# Reading a minibinder interface on a Pacificibacter LNS2 domain-containing protein

The starting design is a 63-residue, three-helix minibinder that sits across loops and short helical stretches of its target, an LNS2 domain-containing protein from Pacificibacter.

Target: MRRSKGIISSAERIAARALSTLDAAVHGERKAVVFDIDGTLTPSILSVRTPRQGAAEAVKAFFDAGFDIVYISARVRLLQSGVSDWLDKHGFPDGQLHMTESREDRLDTGAFKKRVLKAYADHGWSFAAAFGDSTSDFNAYVYAGVPHDRIYALRRRGAAGCQAGVWQGCYGGWEDLRQTIADILAE

Starting design: MVKVDREDVEELVEYVAKNAKDPERYRKAKIIYDLLVKNYGYDPKSEKLKAILDLVVKILREQ

The binder's first helix lays Leu12 and Tyr15 against a hydrophobic patch around the target's Val76, Leu78 and Leu79, while its Asp8 and Glu11 pair with arginines at the rim. The second helix meets the target loop running from Leu46 to Arg49, and the third reaches target Leu78.

All structures and binding effects here come from computer prediction, not from laboratory measurement. Each round makes substitutions in the working design, the best so far, and is compared with it.

## Round 1: Ile52 to Glu

Ile52, on the binder's third helix, rests against target Leu78. With glutamate here, predicted binding is much weaker. Glu52 finds no lasting partner, and the binder's Asn39 loses its hydrogen bond to the target's Val48 backbone. A carboxylate is probably a poor cover for leucine, and Ile52 stays.

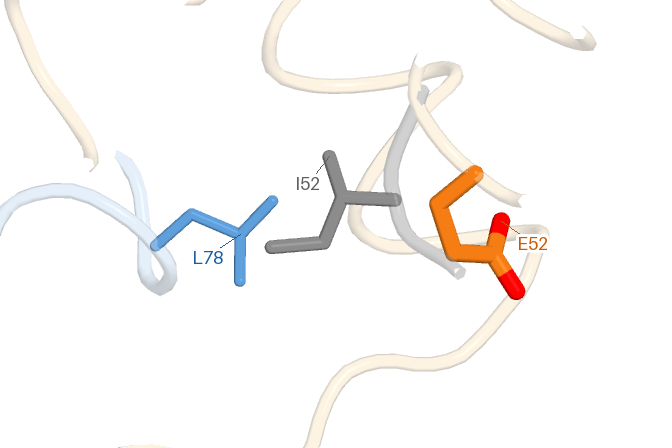
Ile52 to Glu near target Leu78, with the old side chain in gray, the new one in orange and target residues in blue. Only one of the repeated predictions is pictured each time, with dashes for its possible hydrogen bonds; a bond that most other predictions lack is treated as absent in the text.

## Round 2: Asn39 to Tyr

From the second helix, Asn39 touches target Ser47 and Val48 and hydrogen-bonds to the backbone of Val48 and Arg49. Predicted binding is weaker, so the asparagine is kept. Tyr39 only brushes Val48 and Arg49, presumably because a bulky ring cannot reproduce the amide's bonds to the main chain.

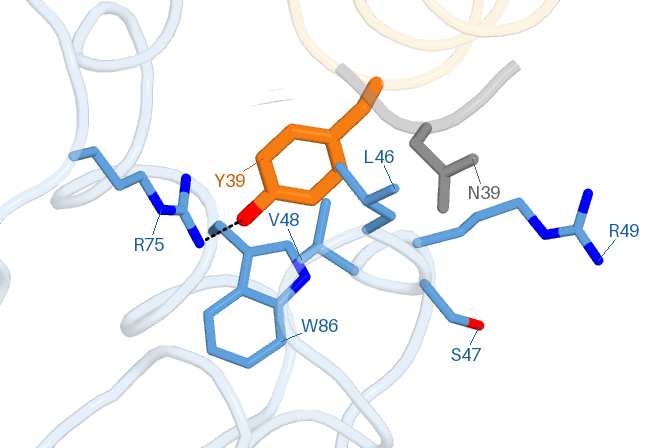
Asn39 to Tyr beside the target loop from Leu46 to Arg49.

## Round 3: Ile52 to Phe

The binder's contact with target Leu78 now comes from an aromatic residue in place of isoleucine. The substitution leaves predicted binding much weaker and is discarded. The model cannot place this binder reliably, but taken with the glutamate, the result suggests that position 52 needs the right shape as well as hydrophobicity.

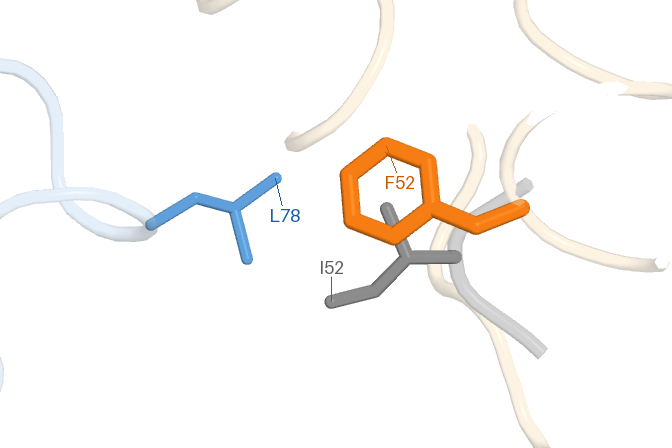
Ile52 to Phe with target Leu78.

## Round 4: Glu7 to Trp

Glu7, early in the binder's first helix, only grazes target Arg103. Tryptophan makes predicted binding much weaker and is dropped. No trustworthy complex emerges, and so slight an original contact does not explain the loss, though removing an acid near an arginine may contribute.

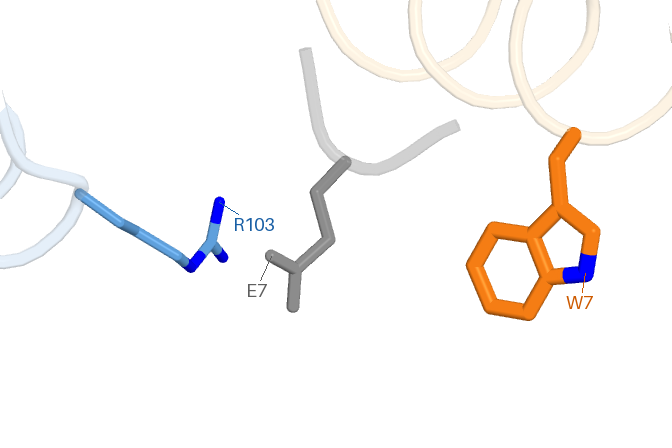
Glu7 to Trp near target Arg103, with the variant laid onto the earlier design's pose.

## Round 5: Asp8 to Lys and Glu11 to Tyr

On the first helix, Asp8 touches target Leu78 and forms a salt bridge with Arg77, while Glu11 touches Val76 and pairs with Arg103 and Arg106. Predicted binding is much weaker, and neither substitution is kept. The binder's placement becomes uncertain. Removing these acids and facing the arginines with lysine plausibly spoils the charge match, though the blame cannot be divided.

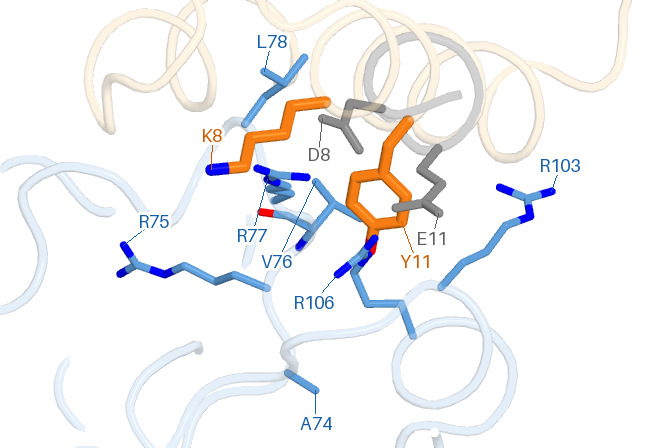
Asp8 to Lys and Glu11 to Tyr, laid onto the earlier design's pose near target Arg77, Arg103 and Arg106.

## Round 6: Leu12 to Gln and Asn39 to Gln

The binder's Leu12 nestles among target Val76, Leu78 and Leu79, and its Asn39 holds the backbone of target Val48 and Arg49. The pair gives weaker predicted binding and is set aside. Gln39 preserves the backbone bonds, but Gln12 retains only Leu78, and the bridge from binder Asp8 to target Arg77 disappears. A polar residue on the hydrophobic patch is a likely cost, although it is not tested alone.

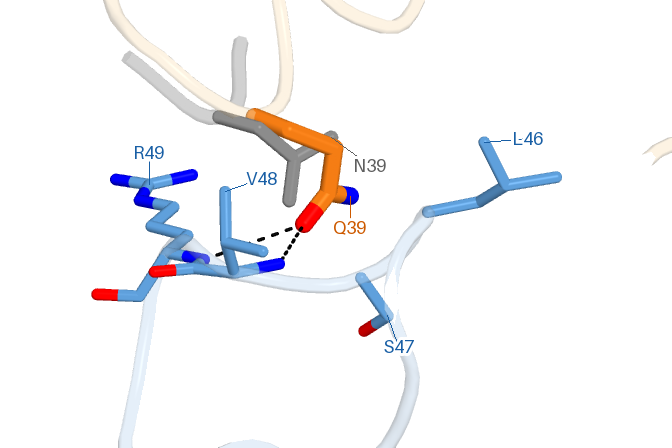
Asn39 to Gln with target Leu46, Ser47, Val48 and Arg49.

## Round 7: Leu36 to His

Leu36, in the binder's second helix, makes only marginal contact with target Leu79. Predicted binding comes out much weaker, so leucine remains. The variant has no dependable docking arrangement, and the contacts offer little explanation. Perhaps Leu36 supports the binder's own core, where a polar ring would fit badly.

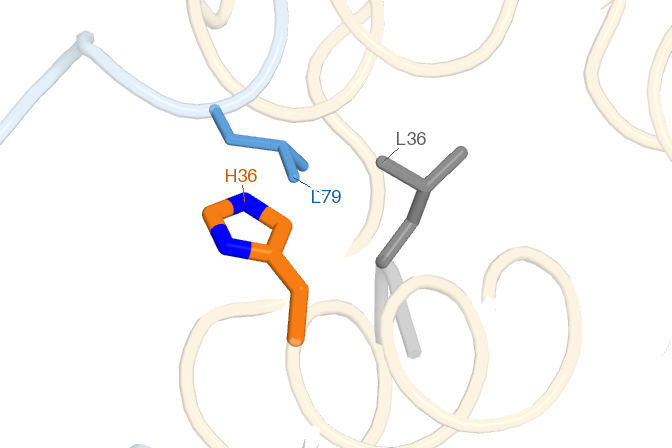
Leu36 to His near target Leu79, with the variant laid onto the earlier design's pose.

## Round 8: Glu11 to Thr and Leu12 to Val

These first-helix neighbors share target Val76, with Glu11 also bridging to Arg103 and Arg106 and Leu12 covering Leu78 and Leu79. Together the substitutions give weaker predicted binding and are not retained. Thr11 touches only Val76, which Val12 no longer reaches. The binder's Asp5 picks up target Arg106, but apparently cannot make up for the lost reach.

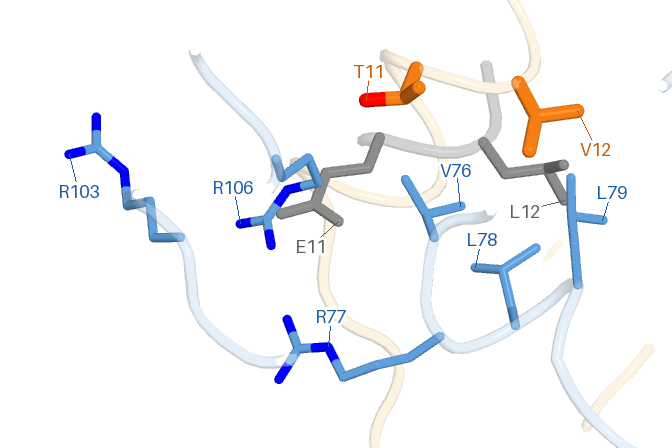
Glu11 to Thr and Leu12 to Val with target Val76, Leu78, Leu79, Arg103 and Arg106.

## Round 9: Asp8 to Glu

The binder's Asp8 lies against target Leu78 and pairs with Arg77, and glutamate extends that acid by a methylene. Predicted binding is weaker, and aspartate stays. Glu8 keeps the same partners and the salt bridge, so the contacts do not account for the difference. The more flexible side chain may cost more to hold in place.

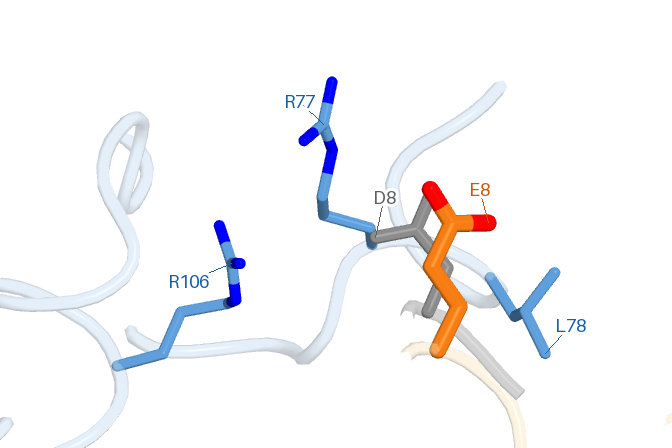
Asp8 to Glu with target Arg77, Leu78 and Arg106.

## Round 10: Val9 to Ile and Tyr40 to Ala

Val9 on the first helix skims target Leu78, while Tyr40 on the second lies against target Val48, Arg75 and Leu79. The combination is rejected, with much weaker predicted binding. Ile9 gains a firmer contact with Leu78, but Ala40 reaches only Leu79. The binder's Asn39 loses its backbone bonds, and its Lys38 comes close to the like-charged target Arg49. Losing the ring probably unsettles this edge, though Ile9 may contribute.

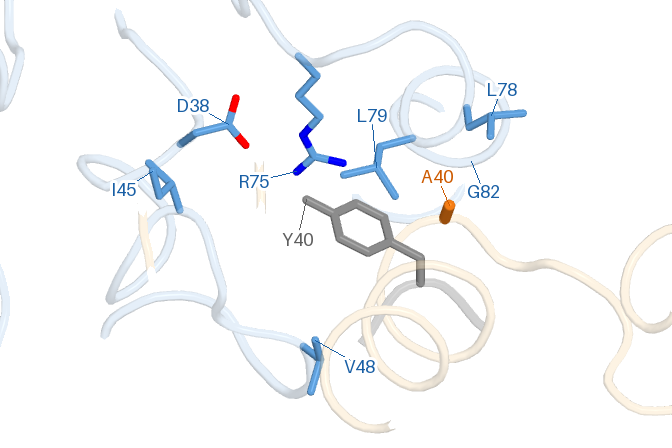
Tyr40 to Ala with target Val48, Arg75 and Leu79.

## Round 11: Glu7 to Met and Leu12 to Lys

The binder's Glu7 sits at the fringe of target Arg103, and its Leu12 is central to the patch of target Val76, Leu78 and Leu79. Again predicted binding is much weaker, and the working design stands. The model settles on no clear complex. Burying a lysine charge would be costly, but the lost acid could matter too.

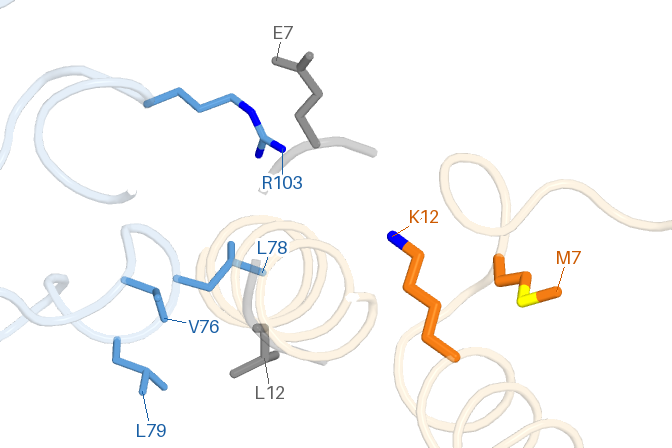
Glu7 to Met and Leu12 to Lys, laid onto the earlier design's pose near target Val76, Leu78, Leu79 and Arg103.

## Round 12: Leu12 to Phe

Here a larger hydrophobic residue replaces the binder leucine that meets target Val76, Leu78 and Leu79. The result is much weaker predicted binding, so Leu12 is retained. With no reliable placement to inspect, I can only suggest that the ring is hard to accommodate among these particular neighbors.

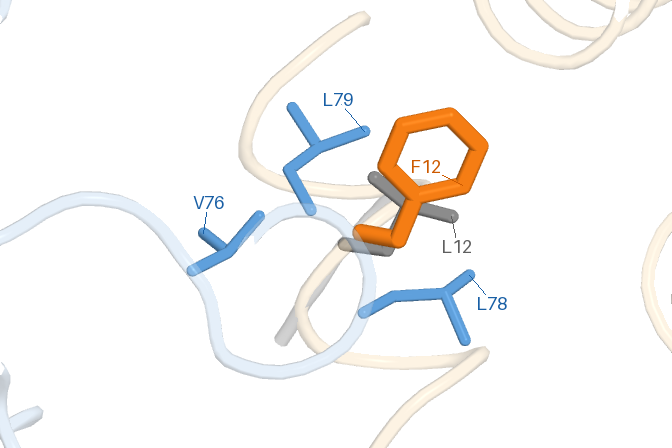
Leu12 to Phe with target Val76, Leu78 and Leu79.

## Round 13: Asp8 to Asn and Leu35 to Lys

The binder's Asp8 pairs with target Arg77, and Leu35, on its second helix, covers target Leu46 and Leu79. Predicted binding is much weaker, and both substitutions are dropped. How the variant docks is unresolved. Either neutralizing the acid or putting a charge against leucines could be responsible.

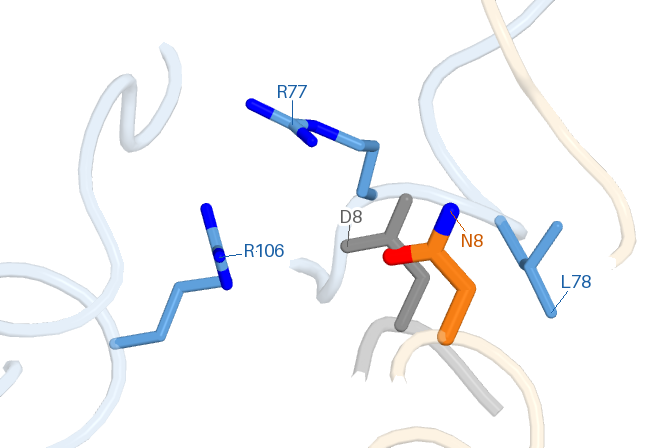
Asp8 to Asn with target Arg77, Leu78 and Arg106.

## Round 14: Lys38 to Glu and Tyr40 to His

On the second helix, Lys38 just reaches target Arg49, and Tyr40 contacts target Val48, Arg75 and Leu79. Predicted binding is stronger, and both substitutions enter the working design. Glu38 forms a salt bridge with Arg49, while His40 stays against Val48 and Leu79 and hydrogen-bonds to Arg75. Turning repulsion into attraction and keeping a ring with a polar edge both make chemical sense, but neither can be credited separately.

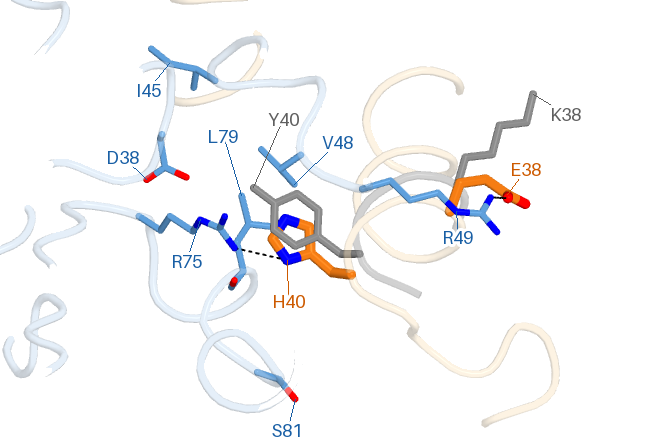
Lys38 to Glu and Tyr40 to His with target Val48, Arg49, Arg75 and Leu79.

## Round 15: Glu11 to Val

The binder's Glu11 leans on target Val76 and bridges to Arg103 and Arg106. Valine gives weaker predicted binding and is not adopted. Val11 keeps only Val76. The binder's Glu7 takes over Arg106, while its Glu38 loses target Arg49. As with threonine, a short neutral side chain seems unable to serve the arginines, and a neighboring acid does not fully compensate.

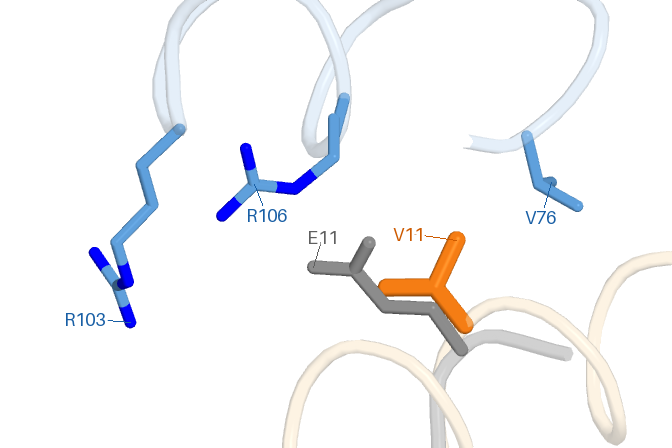
Glu11 to Val with target Val76, Arg103 and Arg106.

## Round 16: Lys21 to Gly

Lys21 lies in the loop after the binder's first helix and has no persistent contact with the target. With glycine, predicted binding is stronger, and the substitution is carried forward. Gly21 also stays clear of the target. Binder Tyr15 gains contact with target Arg75, and binder Asn39 with target Ser47, yet the Glu38 salt bridge and the His40 bond to Arg75 are lost. These shifts do not clearly explain the gain. Glycine may ease the turn, or shedding a positive charge may help.

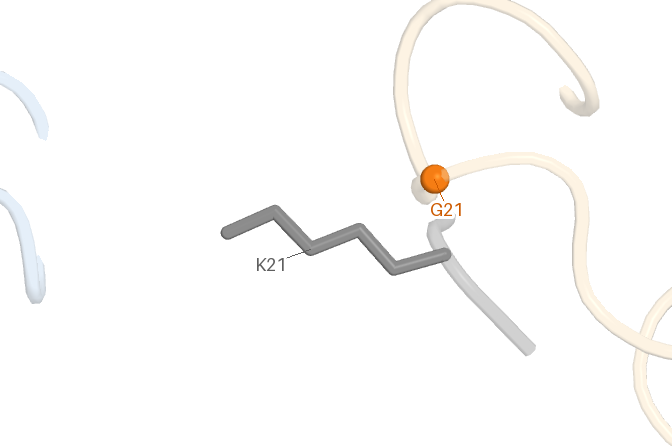
Lys21 to Gly, with no target residue close enough to be drawn.

## Round 17: Leu12 to Phe and Tyr15 to Phe

In the first helix, Leu12 covers target Val76, Leu78 and Leu79, and Tyr15 spans target Ile45, Arg75, Val76 and Leu79. Predicted binding is weaker, leaving the working design unchanged. This time Phe12 keeps all of leucine's partners, so the ring can fit in some settings. Phe15 gains Leu46 but gives up Arg75 and Leu79. Crowding by Phe12 or loss of the tyrosine hydroxyl could underlie that shift.

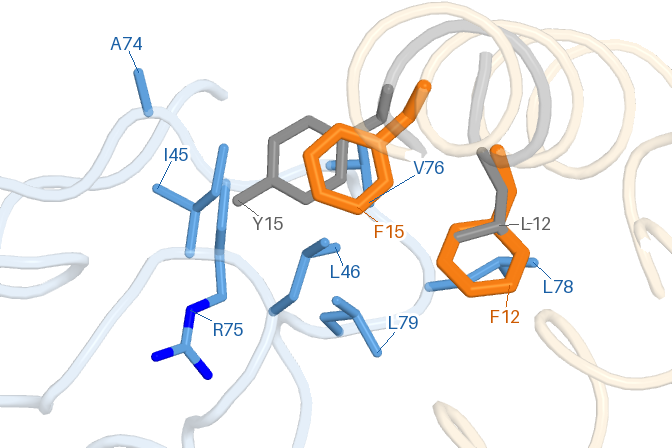
Leu12 to Phe and Tyr15 to Phe with target Ile45, Leu46, Arg75, Val76, Leu78 and Leu79.

## Round 18: Ile31 to Lys and Lys58 to Glu

Ile31, on the second helix, lightly touches target Leu46, while Lys58, on the third, has no regular target partner. The variant shows much weaker predicted binding and is discarded. Neither new side chain engages the target, and binder Glu11 and Asn39 loosen their contacts with target Arg103 and Ser47, respectively. Such modest shifts hardly explain the loss, which may originate in the binder's own fold.

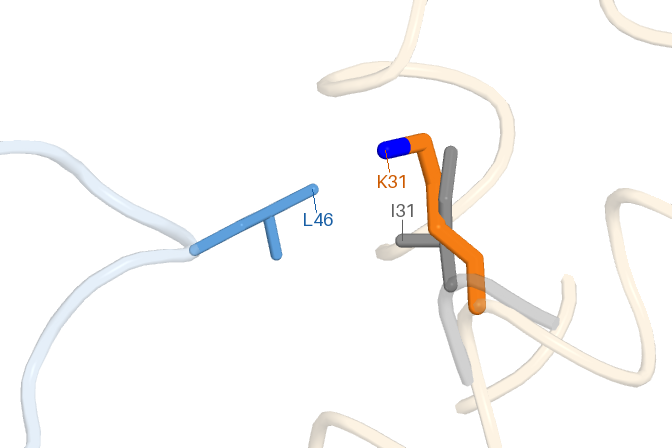
Ile31 to Lys near target Leu46.

## What this target wants from a binder

The best design is the one from round 16, carrying Lys21 to Gly, Lys38 to Glu and Tyr40 to His. Its predicted binding is much stronger than the starting design's, and its interface is modelled with confidence.

Final design: MVKVDREDVEELVEYVAKNAGDPERYRKAKIIYDLLVENHGYDPKSEKLKAILDLVVKILREQ

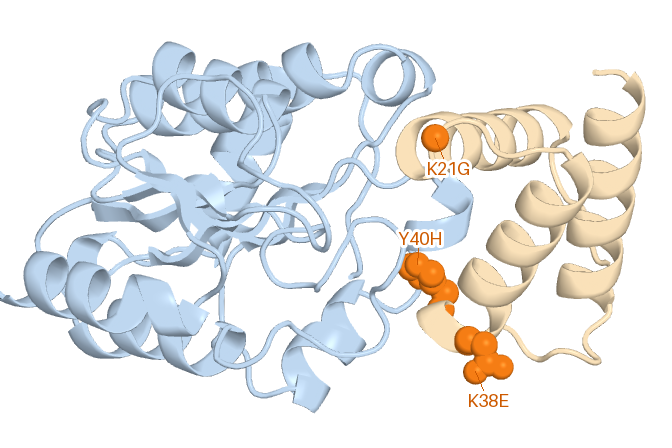
The whole final complex, with the target in pale blue, the binder in pale orange and the side chains that differ from the start as orange spheres.

The predictions favor a closely fitted hydrophobic center. The binder's Leu12, Tyr15, Leu35 and Ile52 cover the target's Ile45, Leu46, Val76, Leu78 and Leu79, helped by binder Asn19 and a hydrogen bond from binder Tyr42 to the Leu78 backbone. At the rim they favor acids, with binder Asp8 facing target Arg77, and binder Glu7 and Glu11 toward target Arg103 and Arg106.

Along the second helix, the modelled interface prefers an amide at binder position 39 for the backbone of target Val48 and Arg49, and a ring at position 40. His40 finishes against target Val48, Arg75 and Leu79, hydrogen-bonded to the Leu79 backbone. It is favored together with Glu38, although that acid's salt bridge does not persist. Glycine suits the binder's loop at position 21.

The predictions argue against charged or polar residues on the hydrophobic patch, phenylalanine at binder positions 12 and 52, and removing the rim acids or lengthening Asp8. Lightly contacting binder residues such as Glu7 and Leu36 also deserve caution, since replacing either alone makes predicted binding much weaker.